# Mutating a helical minibinder against an HxlR family regulator

The target was a DNA-binding HxlR family transcriptional regulator/putative sterol carrier protein from Actinomycetes.

Target sequence: MSGMRSYGDPCGVARGLDVIGERWALLVVRDLLLGPKRFNDLHAGLSGVSPNVLTQRLRDLTEHGVVQRRDLPPPTRVRLYELTDRGRALEPLVLHLGRWGSQTATAPDGLLGIDSILLSIKAGFDPTRAAYLHGIYELHIDADTYFIEVTDDSLHISRDSAPTPPHATLTTDLDTLRAICDHQITPAAAVDSGSLHLGGDEHAKQRLTDLLLASFMPAPQPADMP

Starting binder sequence: SEEIKRRIAELEKILEILRKIFLEIWEKTPEVLAKVQEDAKRKGKSKKETKRHIYMVRRIYGPQLYEVQQQINDVQAEIAELIRELRRLQ

Predicted structure:
């Protein structure tokens, strides 16, 4: 409760920033959008945050009703952090901020995290294409499993196994995804080398490929004026 | 309903052509970037000069890829509408 700065401004934007405006706060929200995480998984995904700072951000977000803690009972004894309904309501803001920030001409040298890569799929998704891309797809990235479900009007991504047998699967690692996103290799080269594998129905594999490639496009940049 | 199915099949053929064009353009980008980086090492160019040259290469291919992707998206959206129309007739 104490230690969090306030603008003292009753404007909704300023009141929002009092909750999520501290360094790392909104990035914690970003990395929980796809599902719950343990503290160590959150810490590993947020390069440069100290454990003490992350602890404080989680405490503050919990006090403001954005994050909640869930303790799994014995024998597992796992502590998970997850978004509340209020926290999940921040998703459109995070996606919009990502689109806006991607228009900046100079990209830092750091490495994209898996949540950023997968959330770009949601950020770029146009629901007018949904009926064509309809299906359930499972992604195996390193040791983690995600699924993408496209309905007739929406796209959902979760860090979980698909609830029904997926129409197509993709198996790869984070380094391969990064190289494709940076246009350092083609998806075909990754398949040929064995660093990326597509399985399942041929039409569903094509739809999954279409979905992913649309997300990996370089953002259009303002034209240089002559 | 058979007319709608024929239209979808026609659009899927267009989509396949667009996918080929997209991948041909994509395959050129890493080839050109590798040449820029090798040339920079051979000629002793600074990191700033190399980054600027890489930026200019991406400015050429990026818009082309983006435009083809928008055409793919438009065709997929048309197929999606036809699929929804076909479902309403059933």
């Amino acid at each position: 409760m104490s230690g969090m700065r306030s603008y003292g401004d009753p404007c909704g934007v300023a009141r929002g920033l009092d909750v999520i405006g501290e360094r790392w706060a909104l990035l914690v929200v970003r990395d929980l959008l796809l599902g719950p995480k343990r503290f160590n998984d959150l810490h590993a995904g947020l390069s440069g945050v100290s454990p003490n700072v992350l602890t404080q951000r989680l405490r503050d977000l919990t006090e403001h009703g954005v994050v909640q803690r869930r303790d799994l009972p014995p024998p597992t004894r796992v502590r998970l952090y997850e978004l509340t309904d209020r926290g999940r309501a921040l998703e459109p803001l995070v996606l919009h901020l990502g689109r806006w920030g991607s228009q900046t001409a100079t990209a830092p040298d750091g490495l994209l995290g898996i949540d950023s890569i997968l959330l770009s799929i949601k950020a770029g998704f146009d629901p007018t294409r949904a009926a064509y891309l309809h299906g359930i797809y499972e992604l195996h990235i390193d040791a983690d499993t995600y699924f993408i479900e496209v309905t007739d009007d929406s796209l959902h991504i979760s860090r979980d196994s698909a609830p029904t047998p997926p129409h197509a699967t993709l198996t790869t690692d984070l380094d391969t995804l990064r190289a494709i996103c940076d246009h350092q290799i083609t998806p075909a080269a990754a398949v040929d080398s064995g660093s990326l594998h597509l399985g399942g129905d041929e039409h569903a594999k094509q739809r999954l490929t279409d979905l992913l490639l649309a997300s990996f496009m370089p953002a259009p940049q303002p034209a240089d004026m002559p | 309903s058979e007319e709608i199915k024929r239209r979808i099949a026609e659009l899927e053929k267009i989509l396949e052509i667009l996918r080929k064009i997209f991948l041909e353009i994509w395959e050129k980008t890493p080839e050109v970037l590798a040449k820029v980086q090798e040339d920079a090492k051979r000629k002793g160019k600074s990191k700033k000069e190399t980054k600027r040259h890489i930026y200019m290469v991406r400015r050429i291919y990026g818009p082309q890829l983006y435009e083809v992707q928008q055409q793919i998206n438009d065709v997929q959206a048309e197929i999606a509408e036809l699929i929804r129309e076909l479902r309403r007739l059933q």

Every structure and binding effect described here was predicted by computation, not measured.

## Candidate 1: R19Y, R58K, I79S

The binder mutations R19Y, R58K and I79S lowered predicted affinity, so the starting design remained the baseline. Binder R19 had hydrogen bonded to target Y132 and formed a salt bridge with D210, whereas tyrosine only rested against D210. K58 lost a hydrogen bond to the target's D182 backbone, and S79 hardly reached Y132. Any of these losses could have contributed.

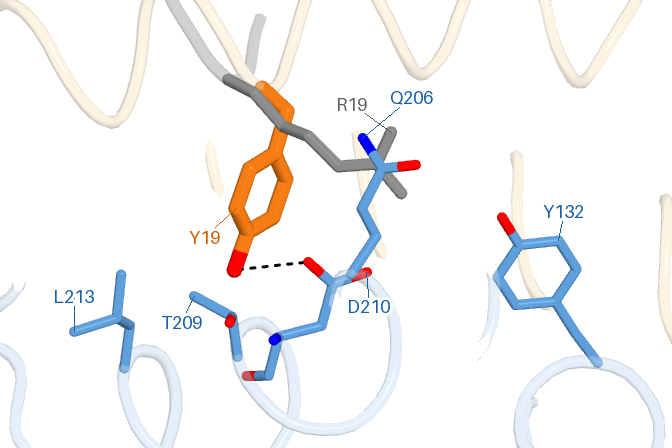
R19Y near target Y132, Q206 and D210, with the old side chain gray, the new one orange and target residues blue. Dashes in these pictures mark polar contacts in a single prediction; the text follows the consensus of the predictions, so the two can differ.

## Candidate 2: R19E, R58K, Q76H

With R19E, R58K and Q76H, the design ranked far worse. No reliable bound structure emerged, so the new contacts were unknown. Binder R19 and Q76 had both bonded to target D210, and putting a negative glutamate near that aspartate was a plausible source of trouble.

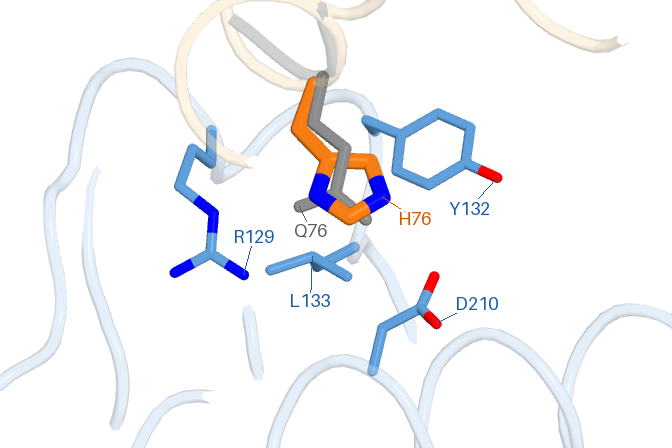
Q76H laid onto the baseline's pose, beside target R129, Y132 and D210.

## Candidate 3: Y55S, R58K

Y55S and R58K, both in helix 2, were predicted to be tolerated, with no gain to displace the baseline. Position 55 only grazed the target with either side chain. Lysine replaced arginine's hydrogen bond to the backbone of target D182 with a salt bridge, apparently an even trade. R58K alone therefore seemed unlikely to explain the earlier declines.

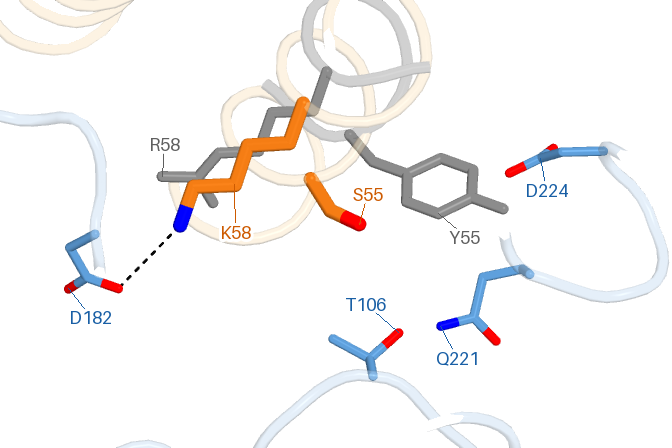
R58K and Y55S with target T106, D182, Q221 and D224.

## Candidate 4: P30A, R58I, A77L

Predicted affinity rose with P30A, R58I and A77L, and this became the baseline. The mutated side chains offered little explanation: A30 and I58 made only glancing contacts, and L77 lay against target T128 as alanine had. Removing proline may have relaxed helix 1, where binder L33 now reached target H183 and W26 shifted onto target F216 and P218.

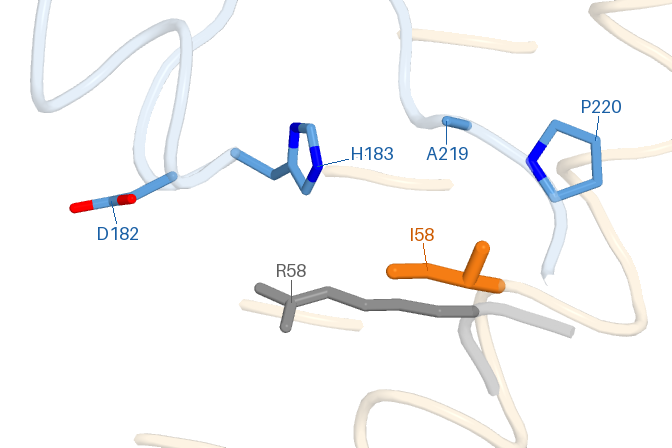
R58I with target D182, H183, A219 and P220.

## Candidate 5: A30V, L77A

A30V and L77A strengthened the modelled interaction, and both were carried forward. Where A30 had just brushed target T186, the branched valine packed against H183, I185 and T186. Position 77 kept its contact with target T128 on returning to alanine. Better coverage of the target loop was the likelier cause, although valine was not tested alone.

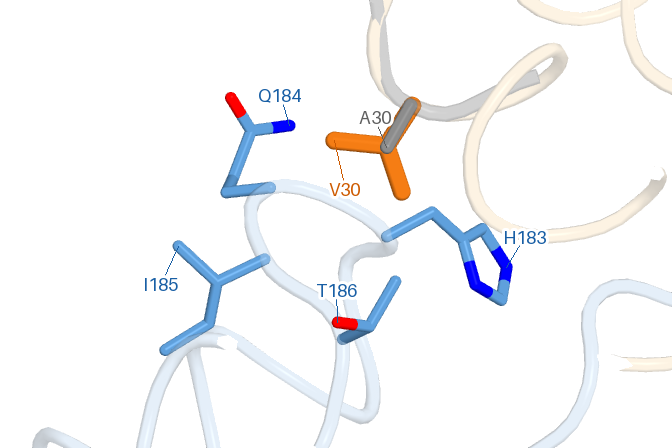
A30V beside target H183, Q184, I185 and T186.

## Candidate 6: T29L, V30A, I58R

T29L, V30A and I58R together ranked about level with the baseline and were not kept. Alanine gave up valine's broad contact and touched target Q184 instead. Meanwhile, L29 settled against target H183, and R58 hydrogen bonded to H183 and the D182 backbone. These gains may have offset the smaller side chain at position 30.

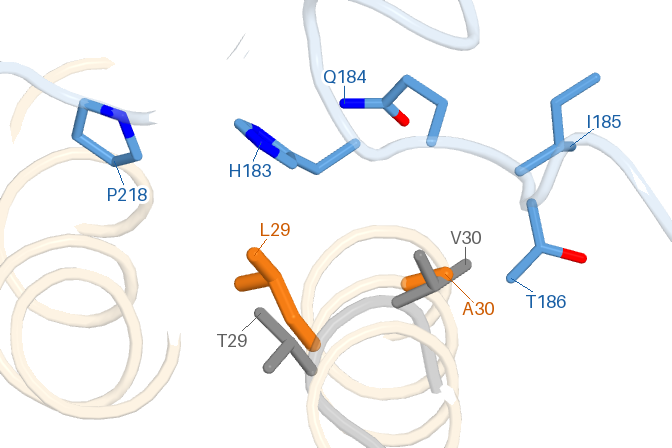
V30A and T29L with target H183 through T186 and P218.

## Candidate 7: V36I, Q76E, R87K

The combination of V36I, Q76E and R87K was predicted to be damaging. Position 36 had no consistent target contact, and K87 preserved the salt bridge to target D152. Binder Q76 had hydrogen bonded to both target R129 and D210, as an amide can both accept and donate. Glutamate paired with R129 but brought negative charge close to D210, a possible cost.

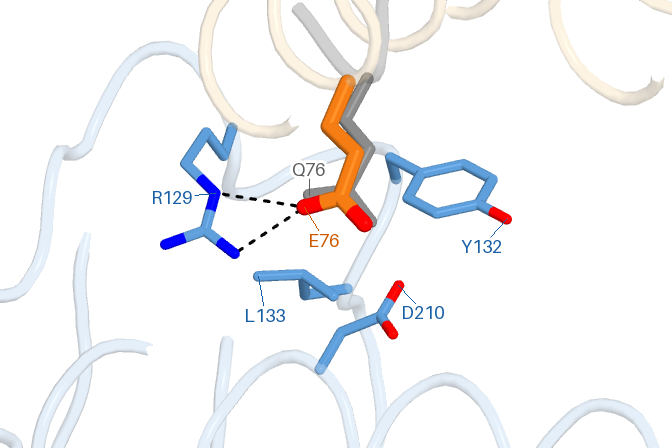
Q76E among target R129, Y132, L133 and D210.

## Candidate 8: R59A, G62P, R84G

Predicted affinity fell with R59A, G62P and R84G. Binder P62 gained packing against target P218, but G84 lost contact with target A131, and A59 lost a faint one with target D224. Proline removes a backbone hydrogen bond donor and glycine adds flexibility, so a less stable helix 2 may also have contributed.

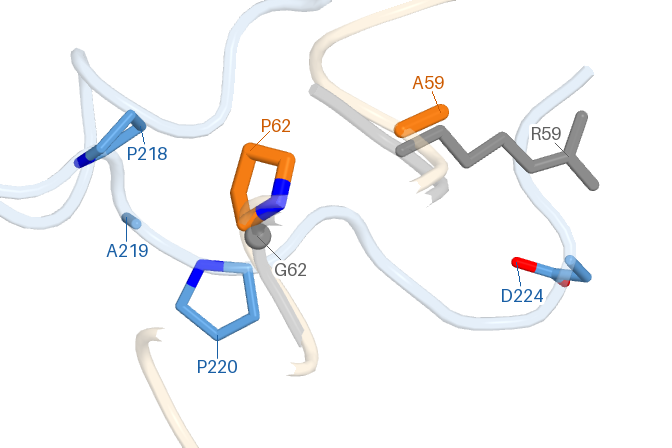
G62P and R59A with target P218, A219, P220 and D224.

## Candidate 9: F22R, V30P, Y55R

The candidate carrying F22R, V30P and Y55R ranked worse. It did gain salt bridges, from R22 to target D210 and from R55 to target D109, but binder K51 lost its own bridge to D109. R22 also placed a charge against the hydrophobic target residues L213 and M217, while P30 lacked valine's contacts with target H183 and T186. The new ion pairs apparently could not compensate.

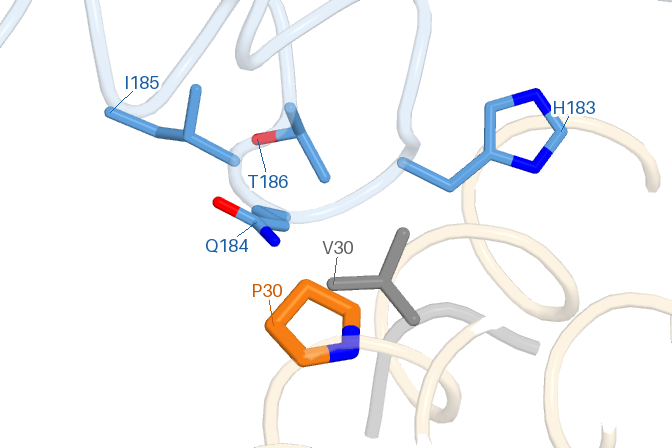
V30P beside target H183, Q184, I185 and T186.

## Candidate 10: V30L, I83M, R87Y

V30L, I83M and R87Y weakened the modelled interaction. Although larger than valine, L30 packed only against target Q184, suggesting that shape mattered more than bulk there. M83 added contact with target A131, while Y87 gave up the salt bridge to target D152. Their separate effects could not be resolved.

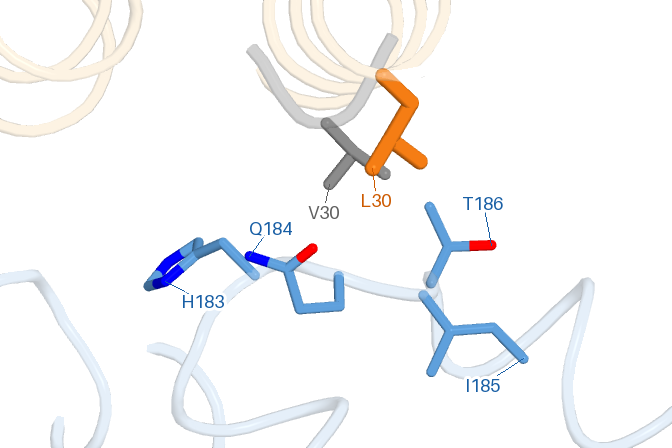
V30L beside target H183, Q184, I185 and T186.

## Candidate 11: E12K, P63I, Y66I

Predicted affinity fell sharply with E12K, P63I and Y66I. Binder E12 had packed against target Y132 and hydrogen bonded to it, whereas lysine scarcely reached it. In helix 2, contact with target P220 passed from position 63 to position 66. The lost hydrogen bond may have mattered, but the contacts did not fully explain so large a drop.

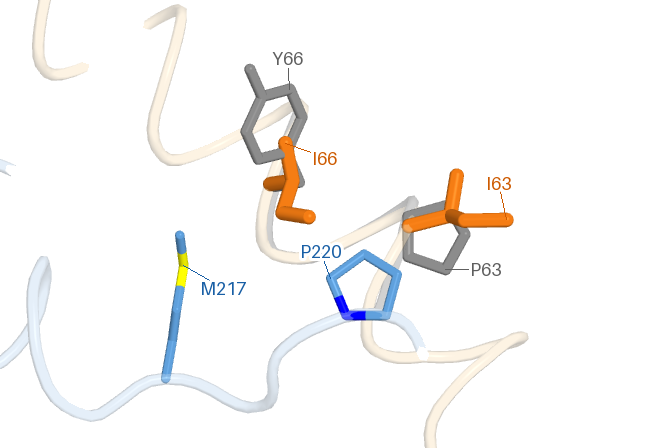
Y66I and P63I with target M217 and P220.

## Candidate 12: R19A, L65I

R19A with L65I was predicted to be severely damaging. I65 kept contact with target P218 and added M217. A19, however, was too short to reach any of arginine's target partners, Y132, Q206 and D210, and binder E12 also lost its hydrogen bond to Y132. Loss of this polar network was the likeliest cause, consistent with the other R19 replacements.

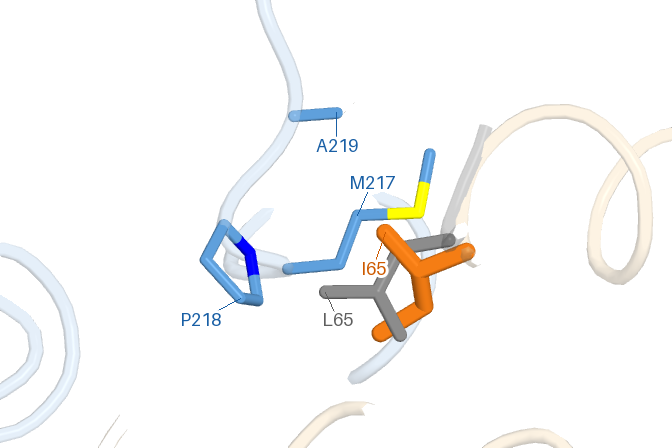
L65I with target M217, P218 and A219.

## Candidate 13: V32A, I58R, Q76E

V32A, I58R and Q76E left predicted affinity essentially unchanged, and the baseline stood. Position 32 made no lasting target contact. E76 again sat between an attractive target R129 and a repulsive D210, while R58 hydrogen bonded to target H183 and the D182 backbone. Either the other mutations compensated, or Q76E cost less than candidate 7 had suggested.

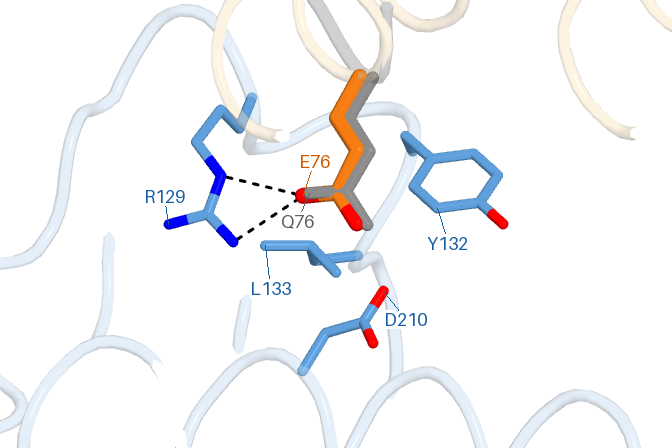
Q76E with target R129, Y132, L133 and D210.

## Candidate 14: I58K, G62L, R87K

The set I58K, G62L and R87K was predicted to be tolerated but was not adopted. K58 formed a salt bridge and a backbone hydrogen bond with target D182, L62 reached target H183, and K87 still paired with target D152. Binder K51 lost its hydrogen bond to target A107, so gains and losses may have cancelled.

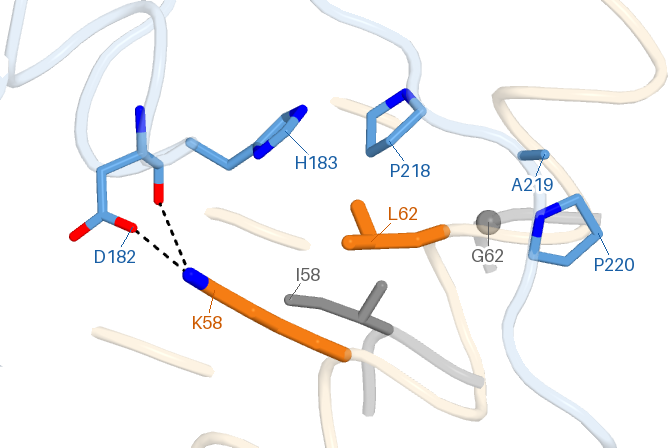
I58K and G62L with target D182, H183 and P218 through P220.

## Candidate 15: Q37L, K51Y, A80K

With Q37L, K51Y and A80K, the design ranked far below the baseline. Its bound position was too uncertain to interpret, leaving only the old contacts as clues. Q37 had merely skimmed target Q184, but K51 had formed a salt bridge with target D109 that tyrosine could not reproduce. A80 had nestled against target R129 and A131, where a long, positive lysine might have caused crowding and repulsion.

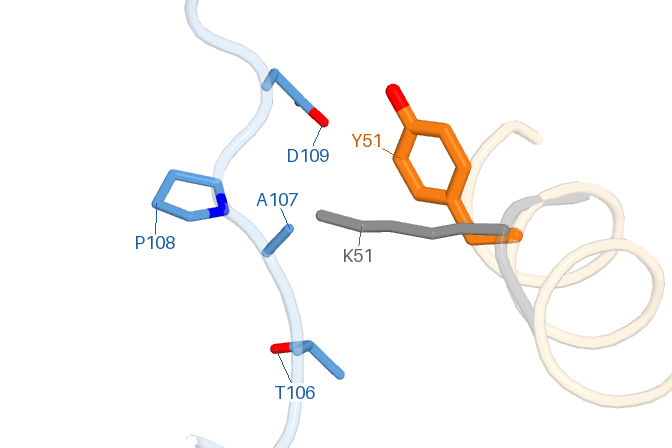
K51Y laid onto the baseline's pose, near target T106, A107, P108 and D109.

## Candidate 16: R59N, R87N

The modelled interaction held steady with R59N and R87N, so the baseline stayed. N59 gained a hydrogen bond to the backbone of target Q221, while N87 lost the salt bridge to target D152. That bridge therefore seemed either minor or replaceable.

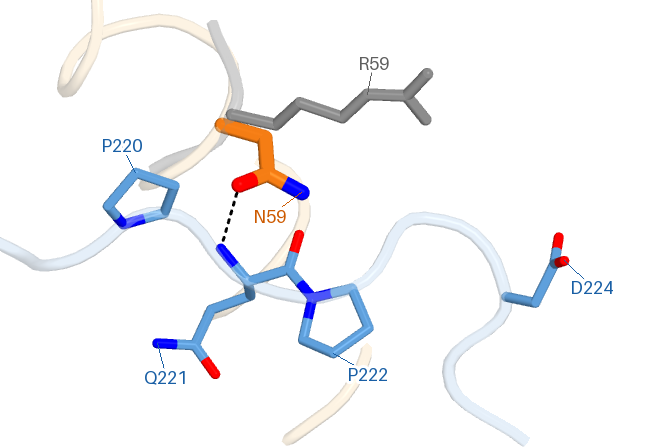
R59N with target P220, Q221, P222 and D224.

## Candidate 17: V32A, K45W, I79A

V32A, K45W and I79A were predicted to be advantageous together and formed the new baseline. Neither A32 nor the loop residue W45 consistently touched the target, and A79 kept isoleucine's contact with target Y132. Elsewhere, binder W26 and T29 gained packing against target H183, and W26 hydrogen bonded to the target's I185 backbone. The helices may have seated better, but those contacts had also appeared in candidates that did not improve, so the cause remained unclear.

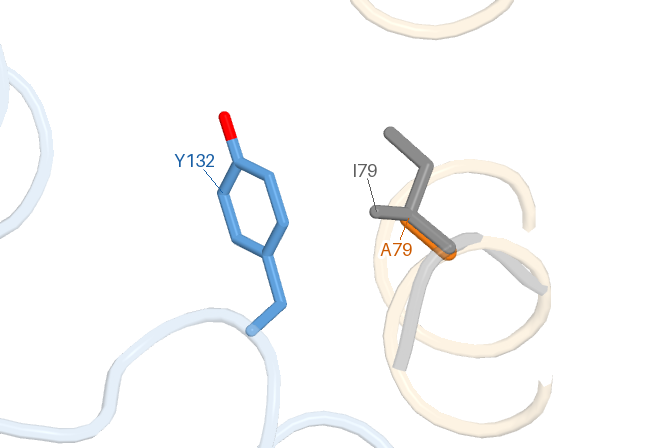
I79A beside target Y132.

## Candidate 18: E12D, Q69R, Q76H

E12D, Q69R and Q76H lowered predicted affinity and were not kept. D12 retained the hydrogen bond to target Y132 but lost the longer glutamate's packing, and R69 touched target M217 but no longer A214. H76 preserved the hydrogen bonds to target R129 and D210. Reduced packing, along with binder W26's lost bond to target I185, may have accounted for the decline.

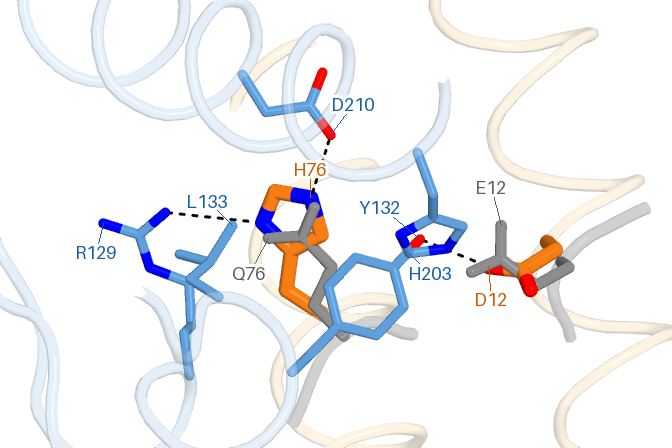
Q76H and E12D with target R129, Y132, H203 and D210.

## The best design and what the predictions favored

Candidate 17 was the best overall and ranked far better than the start, with a confidently predicted interface. Its net mutations were P30V, V32A, K45W, R58I and I79A.

Final binder sequence: SEEIKRRIAELEKILEILRKIFLEIWEKTVEALAKVQEDAKRKGWSKKETKRHIYMVIRIYGPQLYEVQQQINDVQAEAAELIRELRRLQ

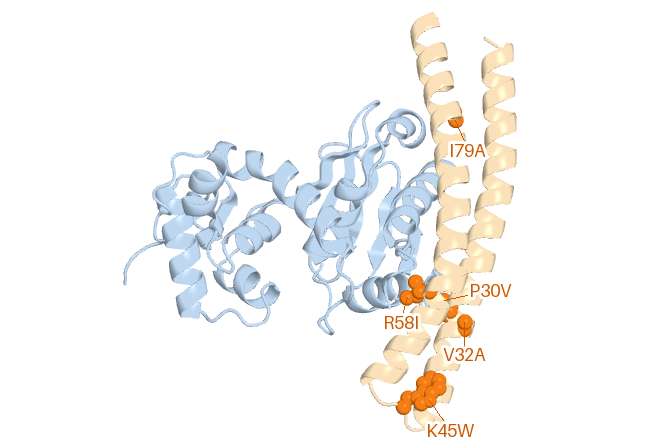
The final complex, with the target pale blue, the binder pale orange and side chains that differ from the start as orange spheres.

Because mutations came in groups, preferences at single positions remained inferences. The clearest was for a polar network around target Y132 and D210. Every candidate that replaced binder R19 ranked worse or far worse. The predictions favored supporting it with glutamate at 12, against target Y132, and a neutral glutamine at 76, bridging target R129 and D210.

The favored designs also offered a hydrophobic face. Binder F22 covered target L213 and M217, and W26, which was never varied, lay among target I180, H183, P187, L213 and F216. Valine at 30 appeared to fit the target's H183 to T186 loop better than alanine, proline or leucine. Small alanines at 77, 79 and 80 sat against the target helix from T128 to Y132, and K51 paired with target D109. Binder positions 58 and 87 seemed more forgiving.

The predictions argued against combinations that removed R19, put positive charge at 12, 22 or 80, or introduced proline and glycine into helix 2. They favored keeping the polar network and close packing intact over adding salt bridges at their expense.